# Substitutions in a minibinder against a sugar ABC transporter substrate-binding protein

The site on this target, a sugar ABC transporter substrate-binding protein from Gammaproteobacteria, mixes nonpolar side chains with charged groups and stretches of loop backbone. A binder has to cover the nonpolar surface while giving partners to the polar groups from which it displaces water.

Target sequence: MDISFAEEEFEFYKIGVGDILTINVWGNPELTSQVPVRPDGYISIPLVGDISASGFDAASLTTTIAELLQEQLRNPQVTVIVSQVNSREYISRVRITGAVQSPRSIPYARGMSVLDAILEAGGVNDVASANRAKLYRQVDGQLLNFDIKLDDILLRGLLETNYPMRAGDVITVPERLF

Starting binder, 70 residues: SKQFYIDLLREIYKNSDEFSPSLRKVLKLSLENSEEFTEEELKKSFEVAYEQFKELYGEEKAKELYNKVN

Predicted complex (target, then binder):
């Protein structure tokens, strides 16, 4: 079996801390509410109490809420909607700017390297000074920078500057001066 | 020695199923060109690849990989 990372299984969005959920209980508008996912990963639902929400998709949470509401309601109809995506994992991004084909902001993913990020931006363009690229990273309020030698990575296989990315990183590729 | 780091990089490549396709590609290129590199260049490439290996597979598995070559 070929496990292709380009054909990775489509996963449903998993609810995270800071998301805002709309819980709709059909026929019982007093139970319909908009609730934040708390720092501990729980939400508070009327009549039901506290339920673990972080790490579950909306369909799973719907089932759980409906089951718990059956003690109070006959055949409850529940819909869970992620009305605002605020989870740090989902909105964590890296940015690629400068002399690349498509400057962009992309979702950070664990295991992403500098090269991965550059390729997501379509690679460097024809005016790039690829061995003079920079990685900018915030650490404890300080902005650090690291040299990236993209041609050394891509054309020679020298991995020294193919750093692992972190959320919030910015790659900048300068243009050639001459 | 130079061969020590080449052997380490090769062992990482053999066990790199969780690496991104781009990282696997350049790791392969690093091995194909390895005779052209200095020991210091190979060491630095290994250090980057080894940190990625630790992140994806954990420290115990990384130590096992290192000790297999050492």
């Amino acid at each position: 079996m070929d496990i292709s990372f380009a054909e990775e299984e489509f996963e449903f969005y998993k609810i995270g801390v800071g998301d805002i959920l709309t819980i709709n209980v059909w026929g019982n508008p007093e139970l319909t509410s908009q609730v934040p996912v708390r720092p501990d990963g729980y939400i508070s639902i009327p009549l039901v109490g506290d339920i673990s929400a972080s790490g579950f998709d909306a369909a799973s949470l719907t089932t759980t809420i409906a089951e718990l509401l059956q003690e109070q309601l006959r055949n409850p109809q529940v819909t869970v909607i992620v009305s605002q995506v605020n989870s740090r994992e989902y909105i964590s991004r890296v940015r690629i700017t400068g002399a690349v084909q498509s400057p962009r902001s992309i979702p950070y993913a664990r295991g992403m390297s500098v090269l991965d990020a550059i390729l997501e931006a379509g690679g460097v363009n024809d005016v790039a000074s690829a061995n003079r690229a920079k990685l900018y990273r915030q650490v404890d309020g300080q902005l650090l920078n690291f040299d990236i030698k993209l041609d050394d990575i891509l054309l020679r296989g020298l991995l020294e500057t193919n750093y692992p990315m972190r959320a919030g990183d910015v790659i900048t590729v300068p243009e050639r001066l001459f | 020695s130079k061969q020590f780091y080449i052997d380490l990089l090769r062992e990482i490549y053999k066990n790199s199923d969780e690496f991104s396709p781009s990282l696997r590609k350049v790791l392969k290129l690093s091995l194909e060109n390895s005779e052209e590199f200095t020991e210091e260049e190979l060491k630095k490439s290994f250090e980057v690849a080894y940190e990625q290996f630790k992140e994806l597979y954990g420290e115990e598995k990384a130590k096992e990989l290192y000790n297999k070559v050492n």

All structures are computed, and the verdict on whether a substitution helps, harms or leaves binding alone also comes from calculation, not measurement.

Below, residues numbered above 100 belong to the target and the rest to the binder. In the starting model, the binder's helix 2 runs from target L115 and D116 to the segment around G157. Helix 3 follows target L158 to N162 and reaches R110 and G111. Each step changes one residue in the best design so far.

## Step 1: D17Y

D17Y leaves predicted binding about the same. Neither aspartate nor tyrosine makes steady contact with the target from this binder loop, so the aromatic ring appears to have nothing to cover. The hydrogen bond from S22 to target D116 disappears without evident cost. The starting design is retained.

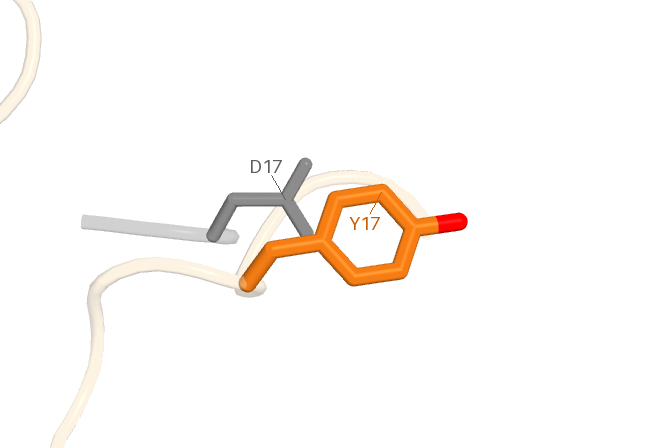
D17Y, with no target residue near enough to draw; in the close-ups the old side chain is gray, the new one orange and target residues blue. Dashes in these pictures mark polar contacts in a single prediction; a bond that most other predictions lack is treated as absent in the text.

## Step 2: K44E

K44E is predicted to weaken binding. In helix 3, K44 lies against target E160 and forms a salt bridge with it. Glutamate still touches E160 but places one negative charge beside another. Exchanging attraction for repulsion is the likely cause, and lysine stays.

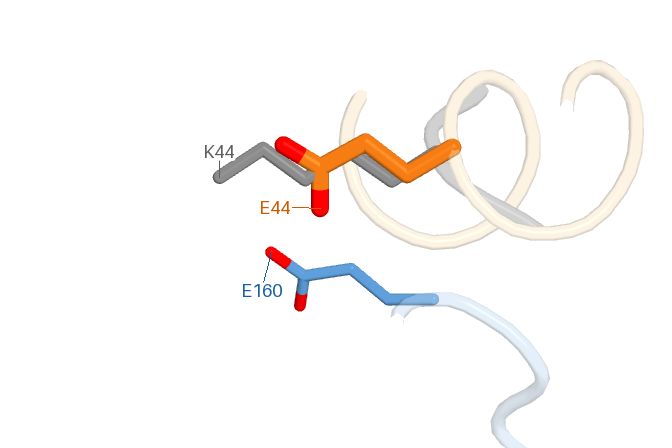
K44E beside target E160.

## Step 3: S22I

With S22I, the modelled interface neither improves nor deteriorates appreciably. Near the start of helix 2, serine touches target L115 and hydrogen-bonds to D116. Isoleucine cannot make that bond, but extends the nonpolar contact to L119 and L154. The gain and loss may offset each other, and the substitution is not kept.

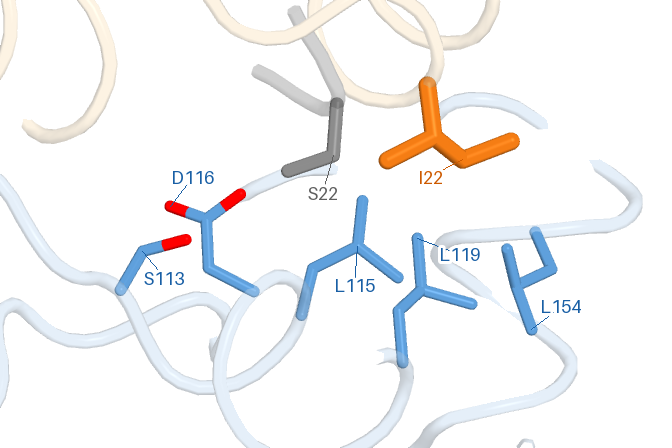
S22I with target S113, L115, D116, L119 and L154.

## Step 4: L29A

L29A gives a poorer predicted binder. Leucine reaches from helix 2 to target L155, R156 and G157, whereas alanine makes no steady contact. V26 also trades target L115 for G157, and E41 gains a salt bridge to R156. These adjustments apparently fail to replace the surface that leucine covers, so L29 remains.

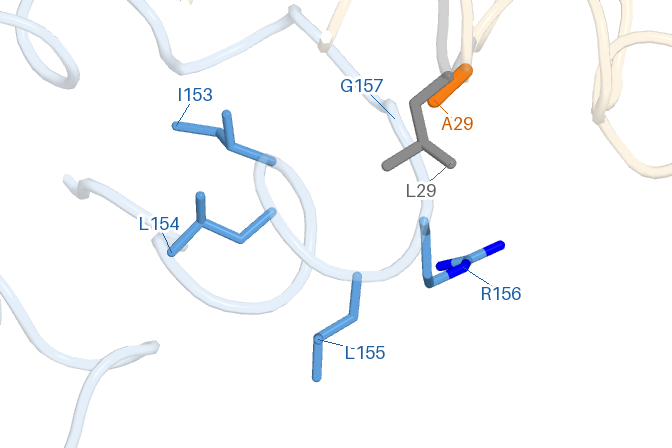
L29A alongside target residues I153 to G157.

## Step 5: S45L

S45L is far less likely to bind, by the model. Serine in helix 3 rests against target L159 and hydrogen-bonds to its backbone. The leucine variant yields no reliable bound arrangement, so its contacts cannot be described. A larger side chain without a hydroxyl plausibly fits badly this close to the target's main chain. Serine is retained.

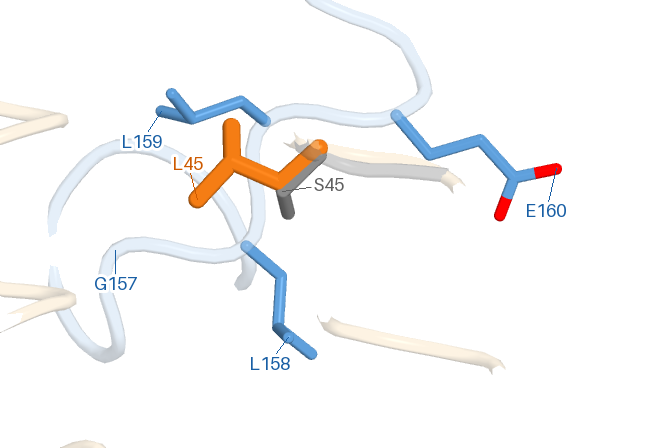
S45L, laid onto the earlier design's pose, with target G157, L158, L159 and E160.

## Step 6: S20T

S20T is predicted to strengthen binding. In the loop before helix 2, serine hydrogen-bonds to target D116. Threonine preserves the bond and also packs against that residue. Its extra methyl group probably adds close contact while leaving the hydroxyl available to the carboxylate. This variant becomes the best design so far, and T20 is carried forward.

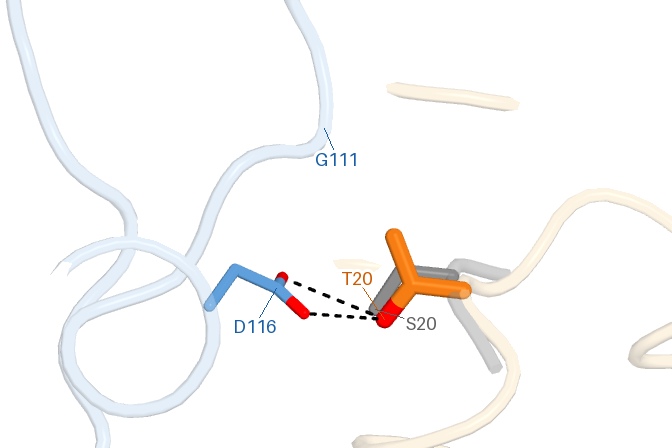
S20T with target G111 and D116.

## Step 7: L23Q

L23Q comes out about level in the prediction. Leucine in helix 2 only grazes target N162. Glutamine hydrogen-bonds to the G111 backbone and to D116, which it also lies against. Elsewhere, V26 gains contact with target L154, but S22 loses its bond to D116 and Q52 leaves P164. The new bonds may do no more than repay these losses and the cost of removing water from an amide. Leucine stays.

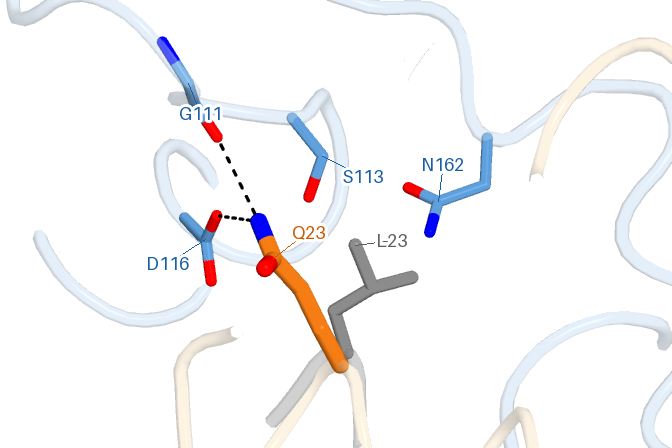
L23Q with target G111, S113, D116 and N162.

## Step 8: A49R

The modelled interface deteriorates sharply with A49R. Alanine in helix 3 makes only glancing contact with target L159. Arginine hydrogen-bonds to the backbone of L159 and N162 and rests on N162. L27, F37 and S45 also gain contacts, while the S22 bond to D116, the L29 contact with L155 and the K44 salt bridge to E160 are lost.

The contacts alone do not explain so large a decline. One possibility is that accommodating a long, charged side chain here disturbs the fit of both helices. Alanine is retained.

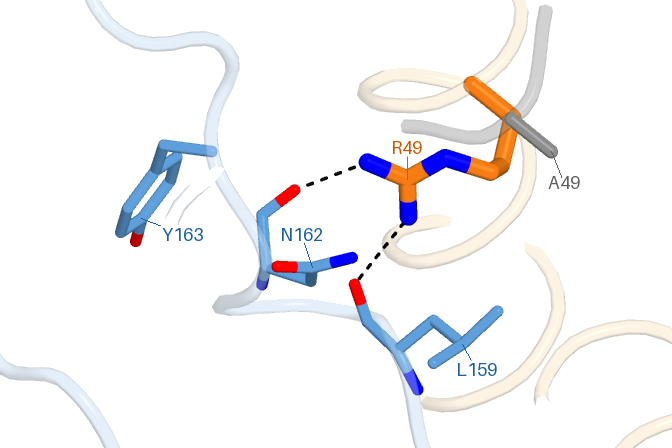
A49R with target L159, N162 and Y163.

## Step 9: F37V

F37V falls behind in the prediction. From the loop between helices 2 and 3, phenylalanine covers target G157 and L158, while valine reaches only L158. S30 also loses contact with target L159, although V26 gains G157 and E41 pairs with R156. The smaller side chain probably covers this part of the target loop less well, and F37 stays.

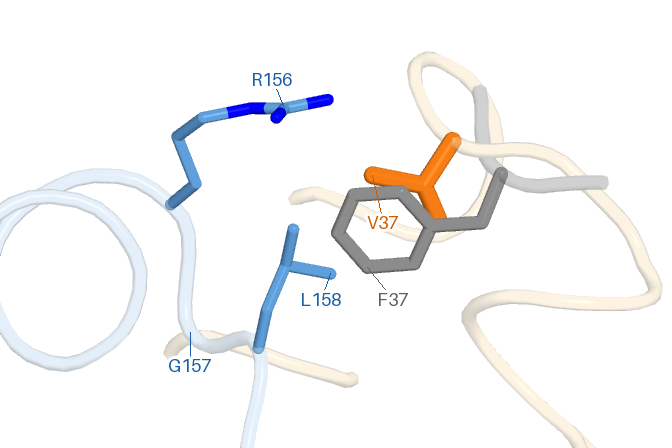
F37V with target R156, G157 and L158.

## Step 10: L23V

L23V makes little difference to predicted binding. Where leucine brushes target N162, valine lightly touches S113, L115, D116 and N162. V26 and L27 gain nonpolar contacts, while S22 loses L115 and D116 and Q52 loses P164. Together with L23Q, this suggests that position 23 tolerates quite different side chains. The substitution is not adopted.

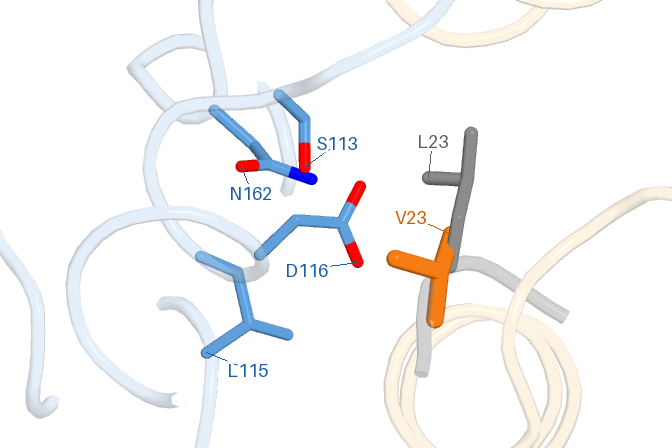
L23V with target S113, L115, D116 and N162.

## Step 11: V26S

V26S is about as likely to bind as the best design so far, by the model. Valine in helix 2 sits against target L115, I153 and L159. Serine makes only faint contact with these and with G157 and N162. Losing nonpolar packing would ordinarily carry a cost, and the contacts do not show why none appears. Valine is kept.

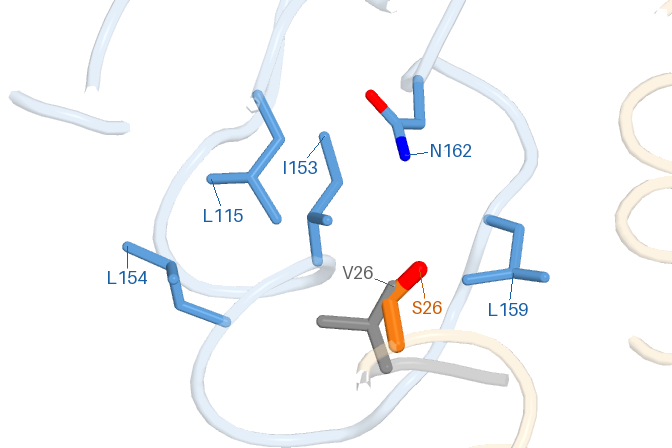
V26S with target L115, I153, L154, L159 and N162.

## Step 12: Q52H

The modelled interface improves with Q52H. In the best design so far, this helix 3 glutamine hydrogen-bonds to the backbone of target G111 and touches P164. Histidine bonds to the N162 backbone instead and lies against both S113 and P164. A compact ring may suit the space between these target loops better than a flexible amide does.

Other contacts shift too. V26 moves from target L115 to G157, E41 forms a salt bridge with R156, L29 loses L155 and S30 loses L159. The predicted gain therefore cannot be assigned to one contact. The best design so far now carries T20 and H52.

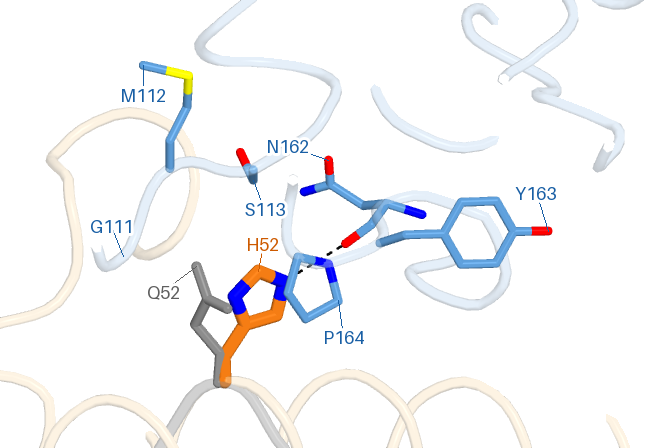
Q52H between target residues G111 to S113 and N162 to P164.

## Step 13: H52F

H52F is an essentially equal predicted binder. Phenylalanine gives up histidine's bond to the target N162 backbone, keeps S113 and P164, and spreads onto G111, M112 and Y163. Neighboring E51 gains contact with target P164 and a salt bridge to R166. These additions may compensate for the missing bond, and the result suggests that either ring suits the position. Histidine is retained.

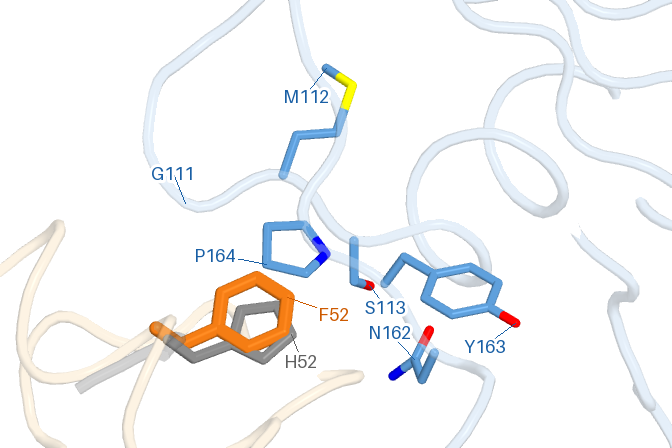
H52F with target G111, M112, S113, N162, Y163 and P164.

## Step 14: E55D

Predicted binding holds steady with E55D. In helix 3, glutamate hydrogen-bonds to target Y108, packs against R110 and forms a salt bridge with R166, while its backbone bonds to R110. The shorter aspartate keeps the salt bridge and backbone bond but loses the rest. The extra reach of glutamate thus seems to add little, though E55 remains in the design.

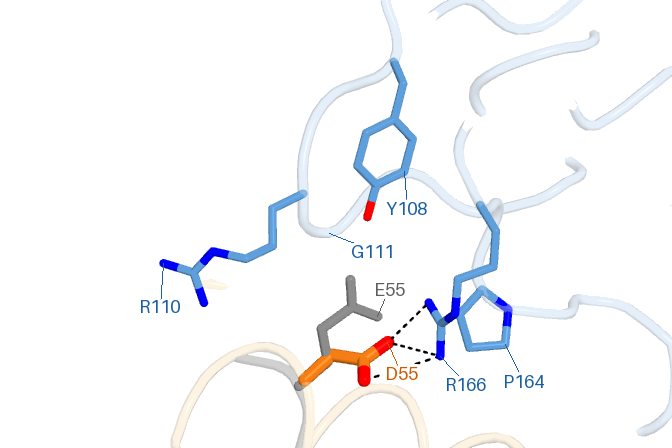
E55D with target Y108, R110, G111, P164 and R166.

## Step 15: V26A

V26A comes out neither ahead nor behind in the prediction. Valine at this stage contacts target I153, G157 and L159, which alanine only skims, along with L115. L29, S30 and F37 pick up target L155, L159 and G157, respectively, while E41 loses its salt bridge to R156. As with V26S, the valine packing appears dispensable, but the change offers no advantage and is not kept.

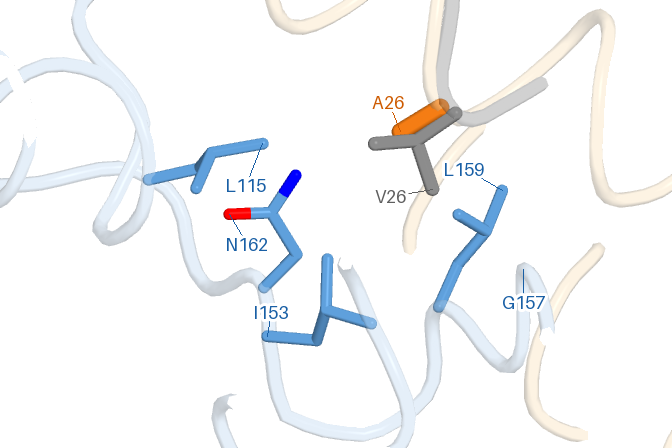
V26A with target L115, I153, G157, L159 and N162.

## Step 16: S45I

S45I is predicted to weaken binding. Isoleucine lies against target L158 and L159 but cannot reproduce serine's hydrogen bond to the L159 backbone. S30 also loses its packing against target G157, and E41 its salt bridge to R156. Both leucine and isoleucine fare worse here despite the nonpolar neighbors, which points to a need for small size, a hydroxyl or both. Serine stays.

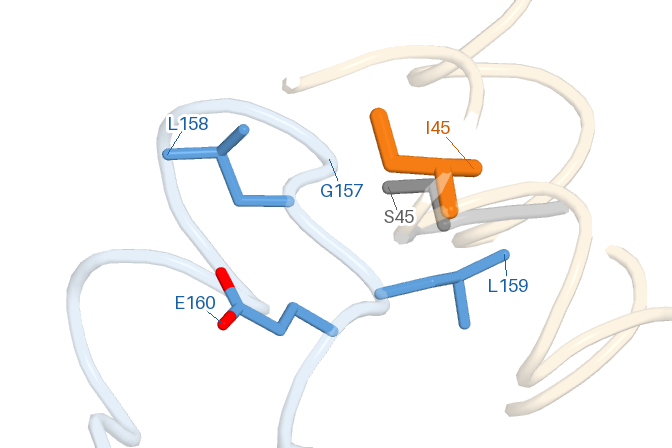
S45I with target G157, L158, L159 and E160.

## Step 17: L29P

L29P produces a much poorer predicted binder. Leucine in the best design so far rests on target R156 and G157. Proline scarcely reaches R156, and V26 loses G157 as well. Like alanine, proline removes packing, but it also lacks the backbone NH needed within a helix. Distortion of helix 2 may account for the larger penalty, and leucine is retained.

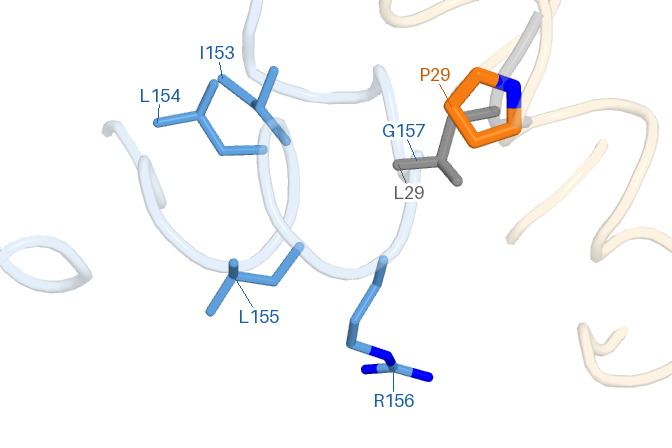
L29P alongside target residues I153 to G157.

## Step 18: S30M

S30M leaves the modelled interface about as good as before. Serine in helix 2 touches target G157 and hydrogen-bonds to its backbone, whereas methionine packs on G157 and L159 without that bond. L27 gains target L159, S45 bonds to the E160 backbone, V48 trades L159 for Y163, and K44 loses its salt bridge. These exchanges appear to balance, and the substitution is not adopted.

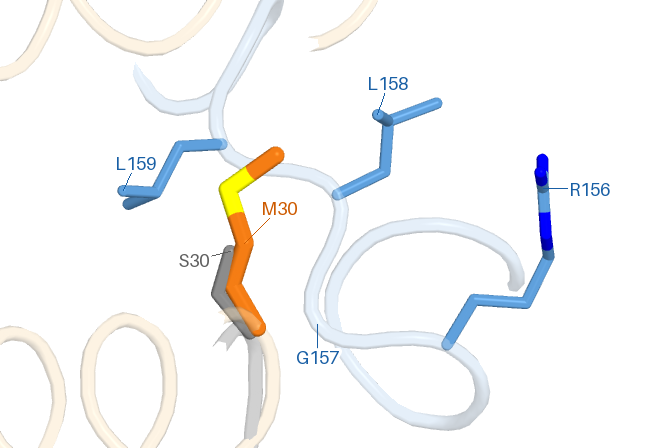
S30M with target R156, G157, L158 and L159.

## The final design

The best design overall carries S20T and Q52H. It is predicted to bind far better than the starting design, and its interface is modelled with confidence.

Final binder: SKQFYIDLLREIYKNSDEFTPSLRKVLKLSLENSEEFTEEELKKSFEVAYEHFKELYGEEKAKELYNKVN

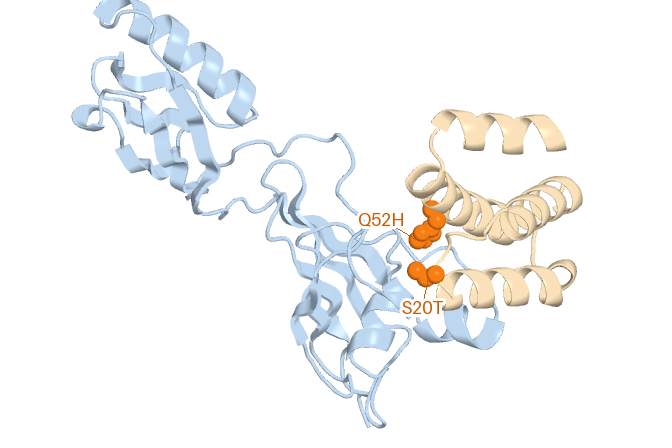
The final complex, with the target in pale blue, the binder in pale orange and the side chains that differ from the start as orange spheres.

## What the predictions favor at this site

The predictions favor threonine at binder position 20, combining a hydrogen bond and close packing at target D116. At position 52 they favor a ring against target S113 and P164, with histidine and phenylalanine performing alike. Along the target segment from R156 to E160, they favor leucine at 29, phenylalanine over valine at 37, serine at 45 beside the L159 backbone, and lysine over glutamate at 44, opposite E160.

Binder positions 17, 22, 23, 26 and 30 tolerate the alternatives tried, and either acidic residue serves at 55 beside target R166. Additional contacts do not by themselves improve predicted binding. The changes to avoid, by the model, are a negative charge at 44, alanine at 29, valine at 37 and isoleucine at 45, and above all proline at 29, leucine at 45 and arginine at 49.